Client: The target is an ACT domain-containing protein from Phascolarctobacterium: MFLIGGIKMFEKVLVTGQNDETLLPRVLRVLSKQGAQVRSLRMDAEENRLKLEIQLADVAAAQVAKLLAKQVAVESVATMA

The starting antibody Fv is: VH: QVQLVQSGAEVKKPGASVKVSCKASGYTFTANYLNWMRQAPGQGLEWMGWISPAIGTTTYADKFQGRVTFTLDTSISTAYMELSRLRSDDTAVYYCARYSLSRSEGIGLVIWGQGTLVTVSS VL: DVVMTQSPLSLPVTLGQPASISCRSSQSLVDDNGFNVLHWYLQKPGQSPQLLIYEASKRASGVPDRFSGSGSGTDFTLKISRVEAEDVGVYYCMQDLPDPDTFGQGTKLEIK

Predicted structure:
């Protein structure tokens, strides 16, 4: 499943934050409100950390990353191939 | 320490092209979007677009669409901005900047290159 | 495009006195999550811009607490409680959620 505009583009977004029960729901709210077709989401909980790896299938990944970085309990967001 | 180091000043004639380099160090090159801005003499800042170093996805401001190309060489952690069909009003200092998505640094264009003066004159 | 309008464009200030810079946007900068997507930069003479304030009111790392930001929607203010010589430069507001990112025209702060 791809966004089509003559170029097949998708991006992974890595969200790192506190191991807080509200983090995933907040992330899902951002994803559902605007912009992102989610291909996959993986959550790994470590002792003090929550990591979400989100594969986005559209060109809005930069804007989604900005919005995710603003969420409470989110410490950082990175993009990856 | 996190740095962006740009190539040196250039003097070009109208109709030529220029390619400015931006070498990153002190952070994972592929993790954050790189933005390009310019500033004409005595004027304000103008956003040109960004590139994802992870996969090479680009967005160009409409004003520059068709004249600007952003590229990468990830093996040397370097981004490039090429502007073609230069005009005298393209004379400006060109900046690359890394967009931070980390609350410990701040959200936004936190790390800027030193700037590259491009002068276009006949 | 979102138009960002700053006032004043020139701001002479006596050392140790407060300074205030206004920024207005042509449309609301409140995103769907309630954040104001408005940032402030300082460009000191001969230097690249540096981030001062992000999301209207949050200080970037290393920025002294004499800098503060406020405002919401379309009207925003940057304040310096006591101006120091190192604060000389051009201050820009910027919005960065609808493309293209756009800057105000700048406010030049000088010591008089």
């Amino acid at each position: 499943m791809f966004l089509i505009g003559g170029i097949k583009m998708f991006e992974k977004v890595l969200v790192t934050g506190q191991n807080d029960e509200t983090l995933l729901p907040r992330v899902l709210r951002v994803l559902s409100k605007q912009g992102a077709q989610v291909r996959s989401l993986r959550m790994d909980a470590e002792e003090n950390r929550l990591k979400l790896e989100i594969q986005l299938a559209d060109v809005a990944a930069a804007q989604v990353a900005k919005l995710l970085a603003k969420q409470v309990a989110v410490e950082s967001v990175a993009t990856m191939a | 320490q996190v740095q962006l180091v740009q190539s040196g000043a250039e003097v070009k004639k109208p109709g030529a092209s220029v390619k400015v380099s931006c070498k990153a160090s002190g952070y994972t090159f592929t993790a954050n979007y790189l933005n390009w801005m310019r500033q004409a003499p005595g004027q304000g800042l103008e956003w040109m677009g960004w590139i994802s170093p992870a996969i090479g996805t680009t967005t160009y401001a409409d004003k520059f669409q068709g004249r600007v190309t952003f590229t990468l060489d990830t093996s040397i952690s370097t981004a490039y901005m090429e502007l073609s069909r230069l005009r005298s009003d393209d004379t400006a200092v060109y900046y690359c900047a890394r967009y931070s998505l980390s609350r410990s640094e701040g959200i936004g264009l936190v790390i800027w290159g030193q700037g590259t003066l491009v002068t276009v004159s006949s | 495009d979102v138009v960002m309008t700053q006032s004043p464009l020139s701001l002479p200030v006596t050392l140790g006195q407060p300074a205030s810079i206004s920024c207005r946007s042509s449309q609301s900068l409140v995103d769907d999550n309630g954040f104001n997507v408005l940032h402030w930069y300082l460009q000191k003479p001969g230097q690249s811009p540096q981030l001062l304030i992000y999301e209207a009111s949050k200080r970037a790392s290393g920025v002294p607490d004499r800098f503060s930001g406020s405002g919401s929607g379309t009207d925003f203010t940057l304040k310096i409680s006591r101006v120091e010589a190192e604060d000389v430069g051009v201050y820009y507001c910027m919005q960065d959620l609808p493309d293209p990112d756009t800057f105000g025209q700048g406010t030049k702060l000088e010591i008089k």

Consultant: Every structure and binding effect discussed here is a computed prediction, not a measurement.

Client: Numbering each chain sequentially, with H: and L: for the antibody's heavy and light chains and no prefix for the target, what does H:I55S/H:R103K do?

Consultant: H:I55 in CDR-H2 rests against E11 and A81, while H:R103 in CDR-H3 hydrogen-bonds to the backbones of A69, K70 and E75. The variant is expected to be a much stronger binder and becomes the reference, the design we build on and compare against. H:S55 hydrogen-bonds to E11, and H:K103 keeps the E75 bond while reaching the backbones of Q71, V72 and V74. A hydroxyl suits a carboxylate and lysine suits loop carbonyls, so either mutation could be responsible.

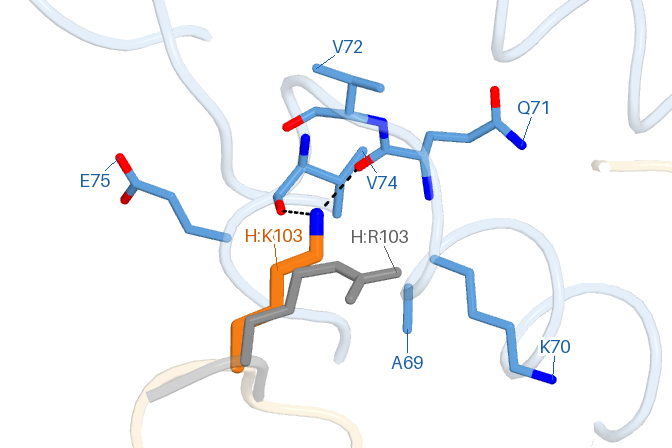
H:R103K beside target residues A69 to E75, with the old side chain gray, the new one orange and the target blue. Dashes in these pictures mark polar contacts in a single prediction; the text follows the consensus of the predictions, so the two can differ.

Client: What about H:S55E/L:D101W?

Consultant: H:S55 bonds to E11, and L:D101 in CDR-L3 forms a salt bridge with K66. A much weaker binder is expected, with no reliable placement on the target. Glutamate may repel E11, and tryptophan cannot keep the salt bridge.

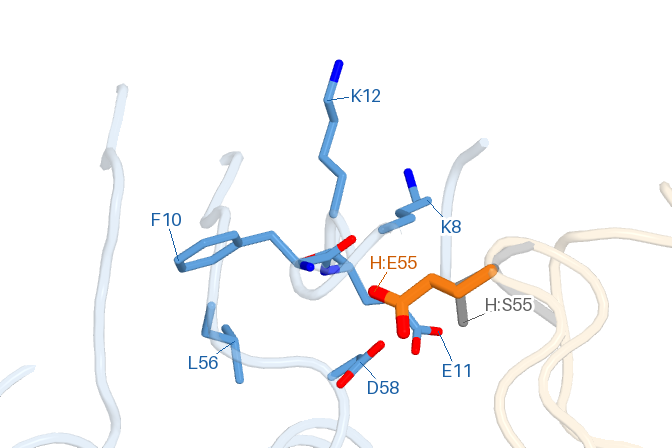
H:S55E near K8, E11 and D58, overlaid on the reference pose.

Client: And H:A54L alone?

Consultant: H:A54 in CDR-H2 lies against the strand residues T79 and M80. Leucine is expected to make a much weaker binder. Its binding geometry is uncertain, but the larger side chain probably lacks room.

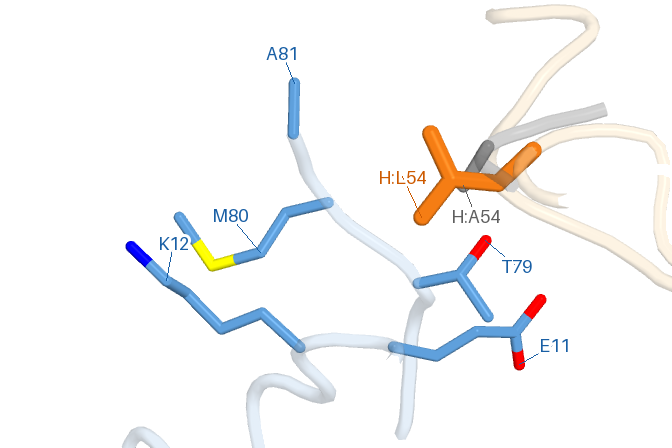
H:A54L near T79, M80 and A81.

Client: How does H:S55E/L:F35Y fare?

Consultant: The serine bonds to E11, and L:F35 in CDR-L1 contacts K70. This is expected to be a much weaker binder, without a dependable pose. Both variants containing H:S55E suffer, which suggests repulsion from E11, though neither isolates it.

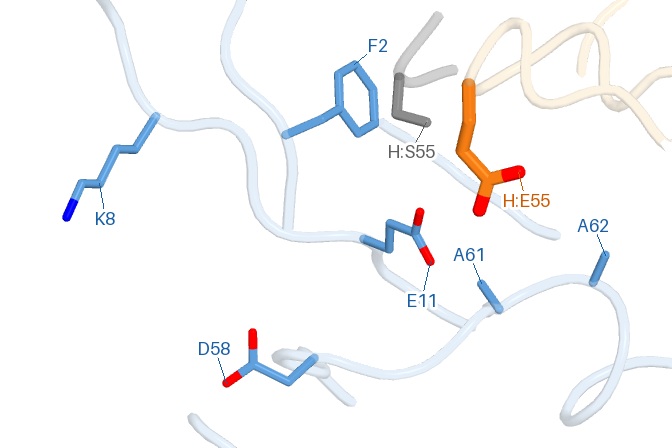
H:S55E with K8, E11 and D58.

Client: What happens with H:Y33Q/L:D31M?

Consultant: H:Y33 in CDR-H1 touches T79 and hydrogen-bonds to E11 and the A62 backbone. L:D31 in CDR-L1 touches L67 and pairs with K70. The expectation is a much weaker binder, and no trustworthy complex emerges. Losing the aromatic ring, the charge or both could explain it.

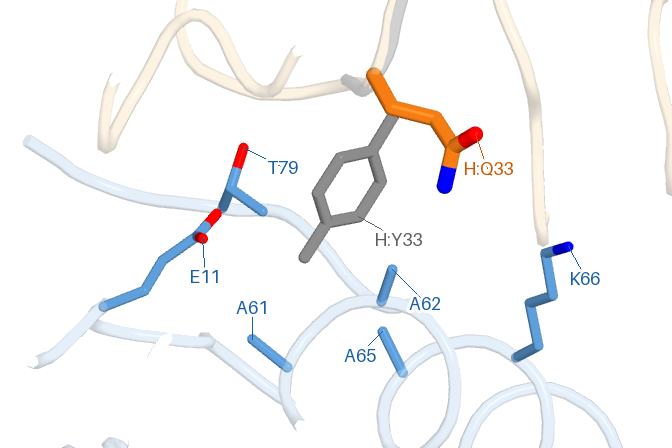
H:Y33Q near E11, A62 and T79, overlaid on the reference pose.

Client: And H:L101F/L:D32E?

Consultant: H:L101 in CDR-H3 nestles between helix residues A65, K66 and A69 and strand residue V77, bonding to V77 backbone to backbone. L:D32 hydrogen-bonds to Q34. The pair is expected to give a weaker binder. Both new residues keep those contacts, but H:K103 loses its V72 bond and V74 packing, and L:N33 its bond to L67. The bulkier ring or the longer acid may nudge the loops aside.

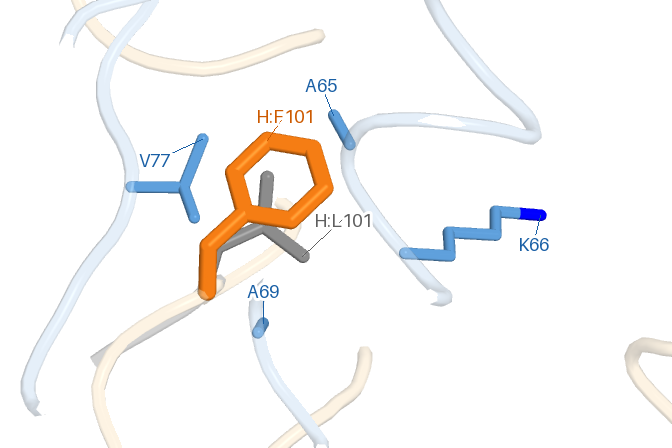
H:L101F among A65, K66, A69 and V77.

Client: What of H:L101I/L:N33H?

Consultant: The leucine sits between helix and strand, while L:N33 in CDR-L1 hydrogen-bonds to Q71 and the L67 backbone. This variant is expected to be a much weaker binder and cannot be placed reliably. Isoleucine's branch near the backbone may fit poorly, or histidine may disrupt the asparagine's bonds.

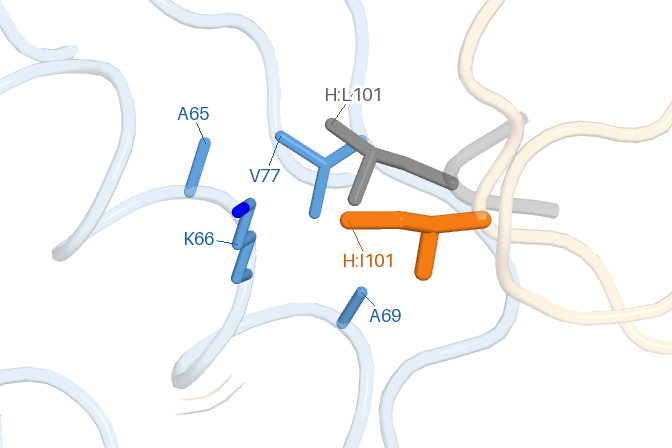
H:L101I among A65, K66, A69 and V77, overlaid on the reference pose.

Client: How about H:A31G/H:L101Y?

Consultant: H:A31 in CDR-H1 bonds to T79 through its backbone, as H:L101 does to V77. A much weaker binder is expected, with its pose unresolved. Glycine may loosen the loop, and tyrosine may crowd the leucine's niche.

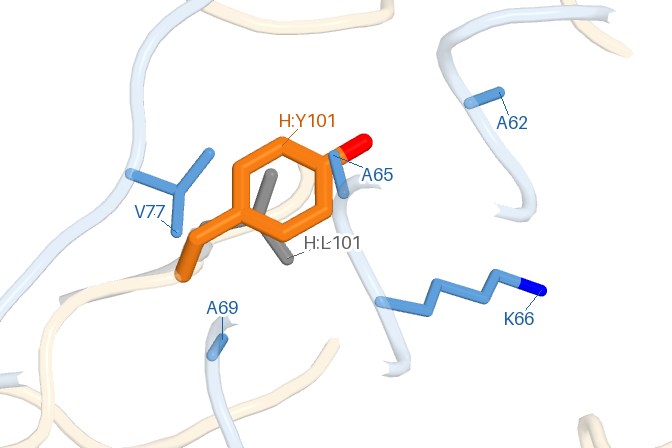
H:L101Y near A62, A65, K66, A69 and V77.

Client: What does L:F35D do?

Consultant: L:F35 leans on the helix residue K70. With aspartate, the design is expected to be a stronger binder and becomes the reference. L:D35 still contacts K70, and L:E55 in CDR-L2 gains a salt bridge to it. That lysine probably prefers acidic surroundings.

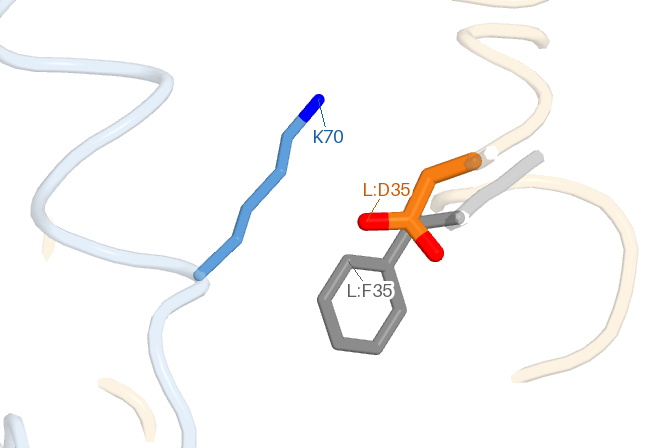
L:F35D beside K70.

Client: And H:A31G/H:L101Y on this reference?

Consultant: H:A31 again bonds to T79, and H:L101 contacts A65, K66, A69 and V77. The result is again expected to be a much weaker binder. This time both positions keep their modelled contacts, and L:D96 adds one with K66, so the contacts do not explain the loss.

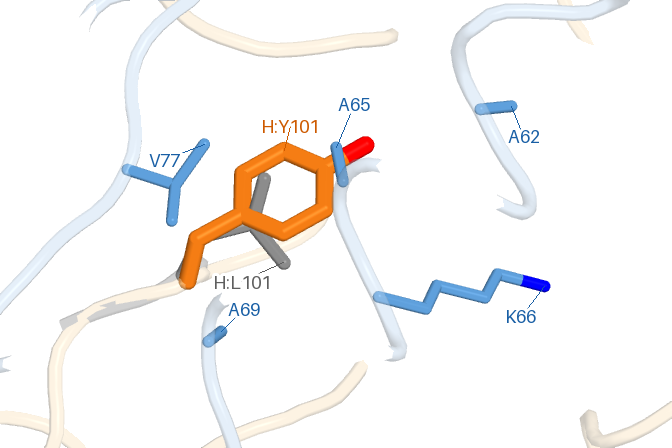
H:L101Y with A62, A65, K66, A69 and V77.

Client: What comes of H:T57S?

Consultant: H:T57 in CDR-H2 only grazes E11. An equally strong binder is expected, more or less, so the reference stays. Serine contacts D58, while K70 loses its L:D35 contact and L:E55 salt bridge. The threonine's methyl group seems dispensable.

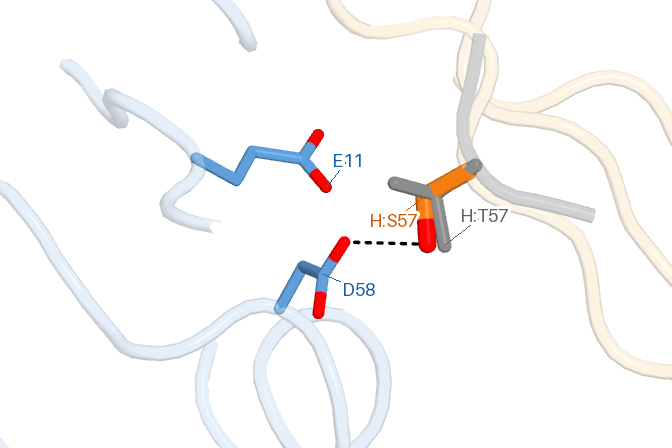
H:T57S near E11 and D58.

Client: And L:L97N?

Consultant: L:L97 in CDR-L3 brushes Q63. Predicted binding is about the same, and the mutation is not kept. Asparagine is just as peripheral, which probably explains the indifference, although H:W50 gains a contact with K66.

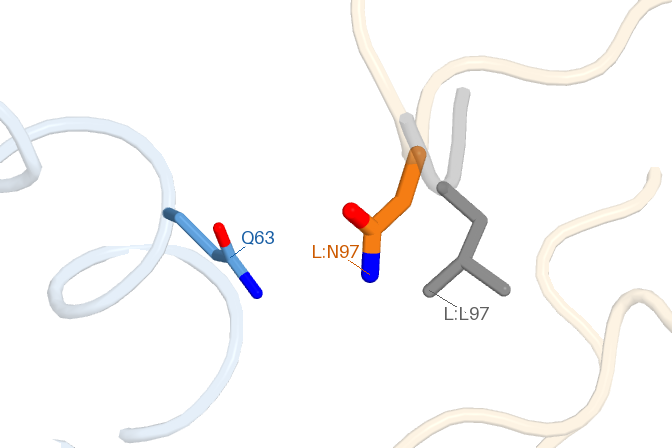
L:L97N beside Q63.

Client: How does H:L101V/L:V37I compare?

Consultant: H:L101 spans the helix and V77, while L:V37 in CDR-L1 hardly reaches K70. This is expected to be a much weaker binder, with no credible pose. Valine may be too short to replace leucine, though the light-chain mutation could contribute.

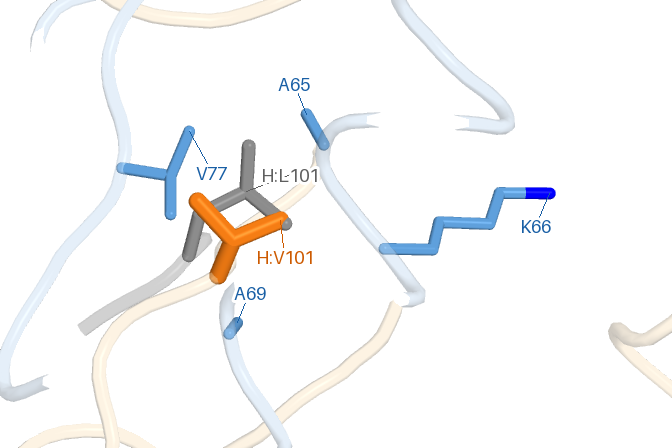
H:L101V among A65, K66, A69 and V77.

Client: What about H:L101S by itself?

Consultant: It replaces the side chain lying against A65, K66, A69 and V77. Serine is expected to make a much weaker binder. No reliable complex is available, but this single mutation shows that the leucine matters, probably because a small polar group cannot cover that nonpolar patch.

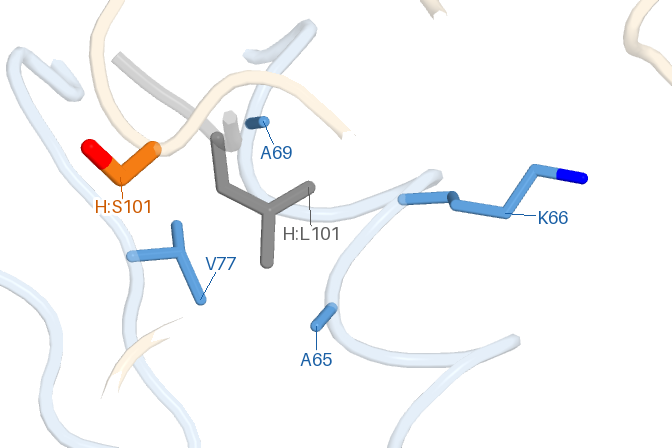
H:L101S among A65, K66, A69 and V77.

Client: And L:V37D?

Consultant: L:V37 makes only glancing contact with K70. The variant is expected to be a stronger binder and is the new reference. L:D37 forms a salt bridge with K70, apparently turning a nearly idle position into a useful charge partner.

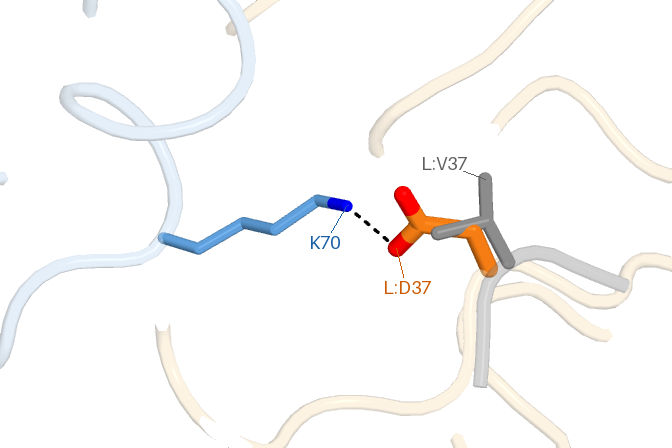
L:V37D beside K70.

Client: What follows from H:L101I/L:D31I?

Consultant: H:L101 covers the nonpolar patch, and L:D31 contacts L67 and pairs with K70. A much weaker binder is expected, its placement uncertain. Both variants with H:L101I fare poorly, hinting that shape matters, but removing an acid beside K70 could also be responsible.

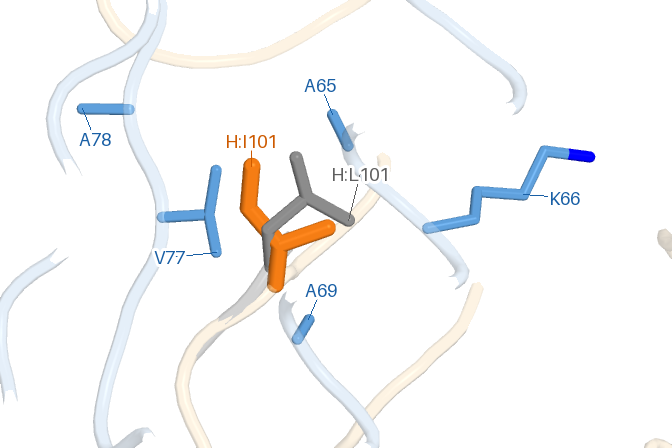
H:L101I near A65, K66, A69, V77 and A78.

Client: How about L:L97N/L:D101Y?

Consultant: In this reference, the L:L97 backbone bonds to Q63, and L:D101 only skims K66. Together the mutations are expected to give a stronger binder, and both enter the reference. L:Y101 hydrogen-bonds to K66, L:N97 merely brushes Q63, and L:D96 loses a salt bridge to K66. Since L:L97N alone is neutral on an earlier reference, the tyrosine's longer reach is the likelier cause.

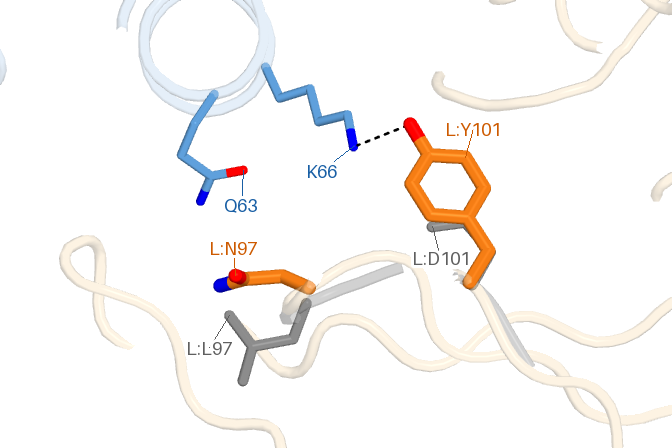
L:D101Y and L:L97N near Q63 and K66.

Client: And L:N97G?

Consultant: L:N97 has little contact with Q63. The variant is expected to be a comparable binder, so the reference stands. Glycine lightly touches Q63 and K66, and L:E55 loses its K70 salt bridge. The side chain here appears to matter little.

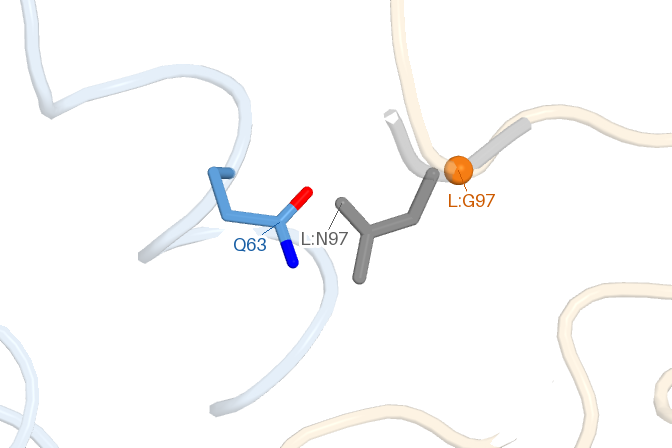
L:N97G beside Q63.

Client: Which design is best overall?

Consultant: The one carrying H:I55S/H:R103K/L:F35D/L:V37D/L:L97N/L:D101Y, which has a confidently modelled interface and is expected to be a much stronger binder than the start: VH: QVQLVQSGAEVKKPGASVKVSCKASGYTFTANYLNWMRQAPGQGLEWMGWISPASGTTTYADKFQGRVTFTLDTSISTAYMELSRLRSDDTAVYYCARYSLSKSEGIGLVIWGQGTLVTVSS VL: DVVMTQSPLSLPVTLGQPASISCRSSQSLVDDNGDNDLHWYLQKPGQSPQLLIYEASKRASGVPDRFSGSGSGTDFTLKISRVEAEDVGVYYCMQDNPDPYTFGQGTKLEIK

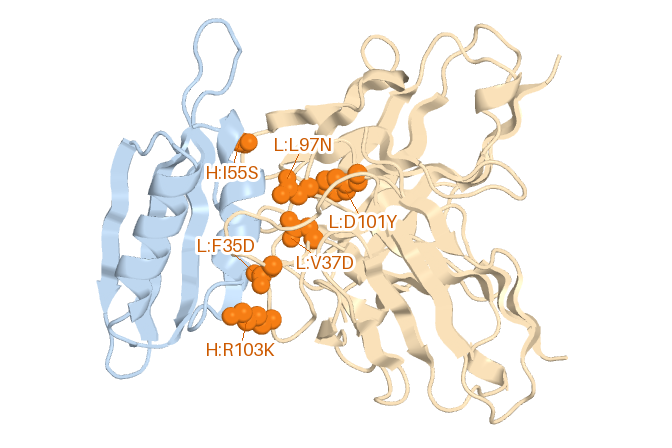
The final complex, with the target pale blue, the binder pale orange and the side chains that differ from the start as orange spheres.

Client: So what does this target want from a binder?

Consultant: The predictions favor leucine at H:101 between helix and strand, with backbone bonds from H:A31, H:L101 and H:K103 to T79, V77 and E75. They favor a small residue at H:54 and, as a pair, serine at H:55 for E11 and lysine at H:103 for the loop backbone. On the light chain they favor acids around K70, at L:31, L:35, L:37 and L:55, and probably tyrosine at L:101 for K66. H:57 and L:97 tolerate the mutations tried.

They argue against bulk at H:54 and serine at H:101. Less certainly, because these mutations come in pairs, they also disfavor aromatic or beta-branched residues at H:101, glutamate at H:55, and giving up the contacts of H:Y33, L:D31 or L:N33.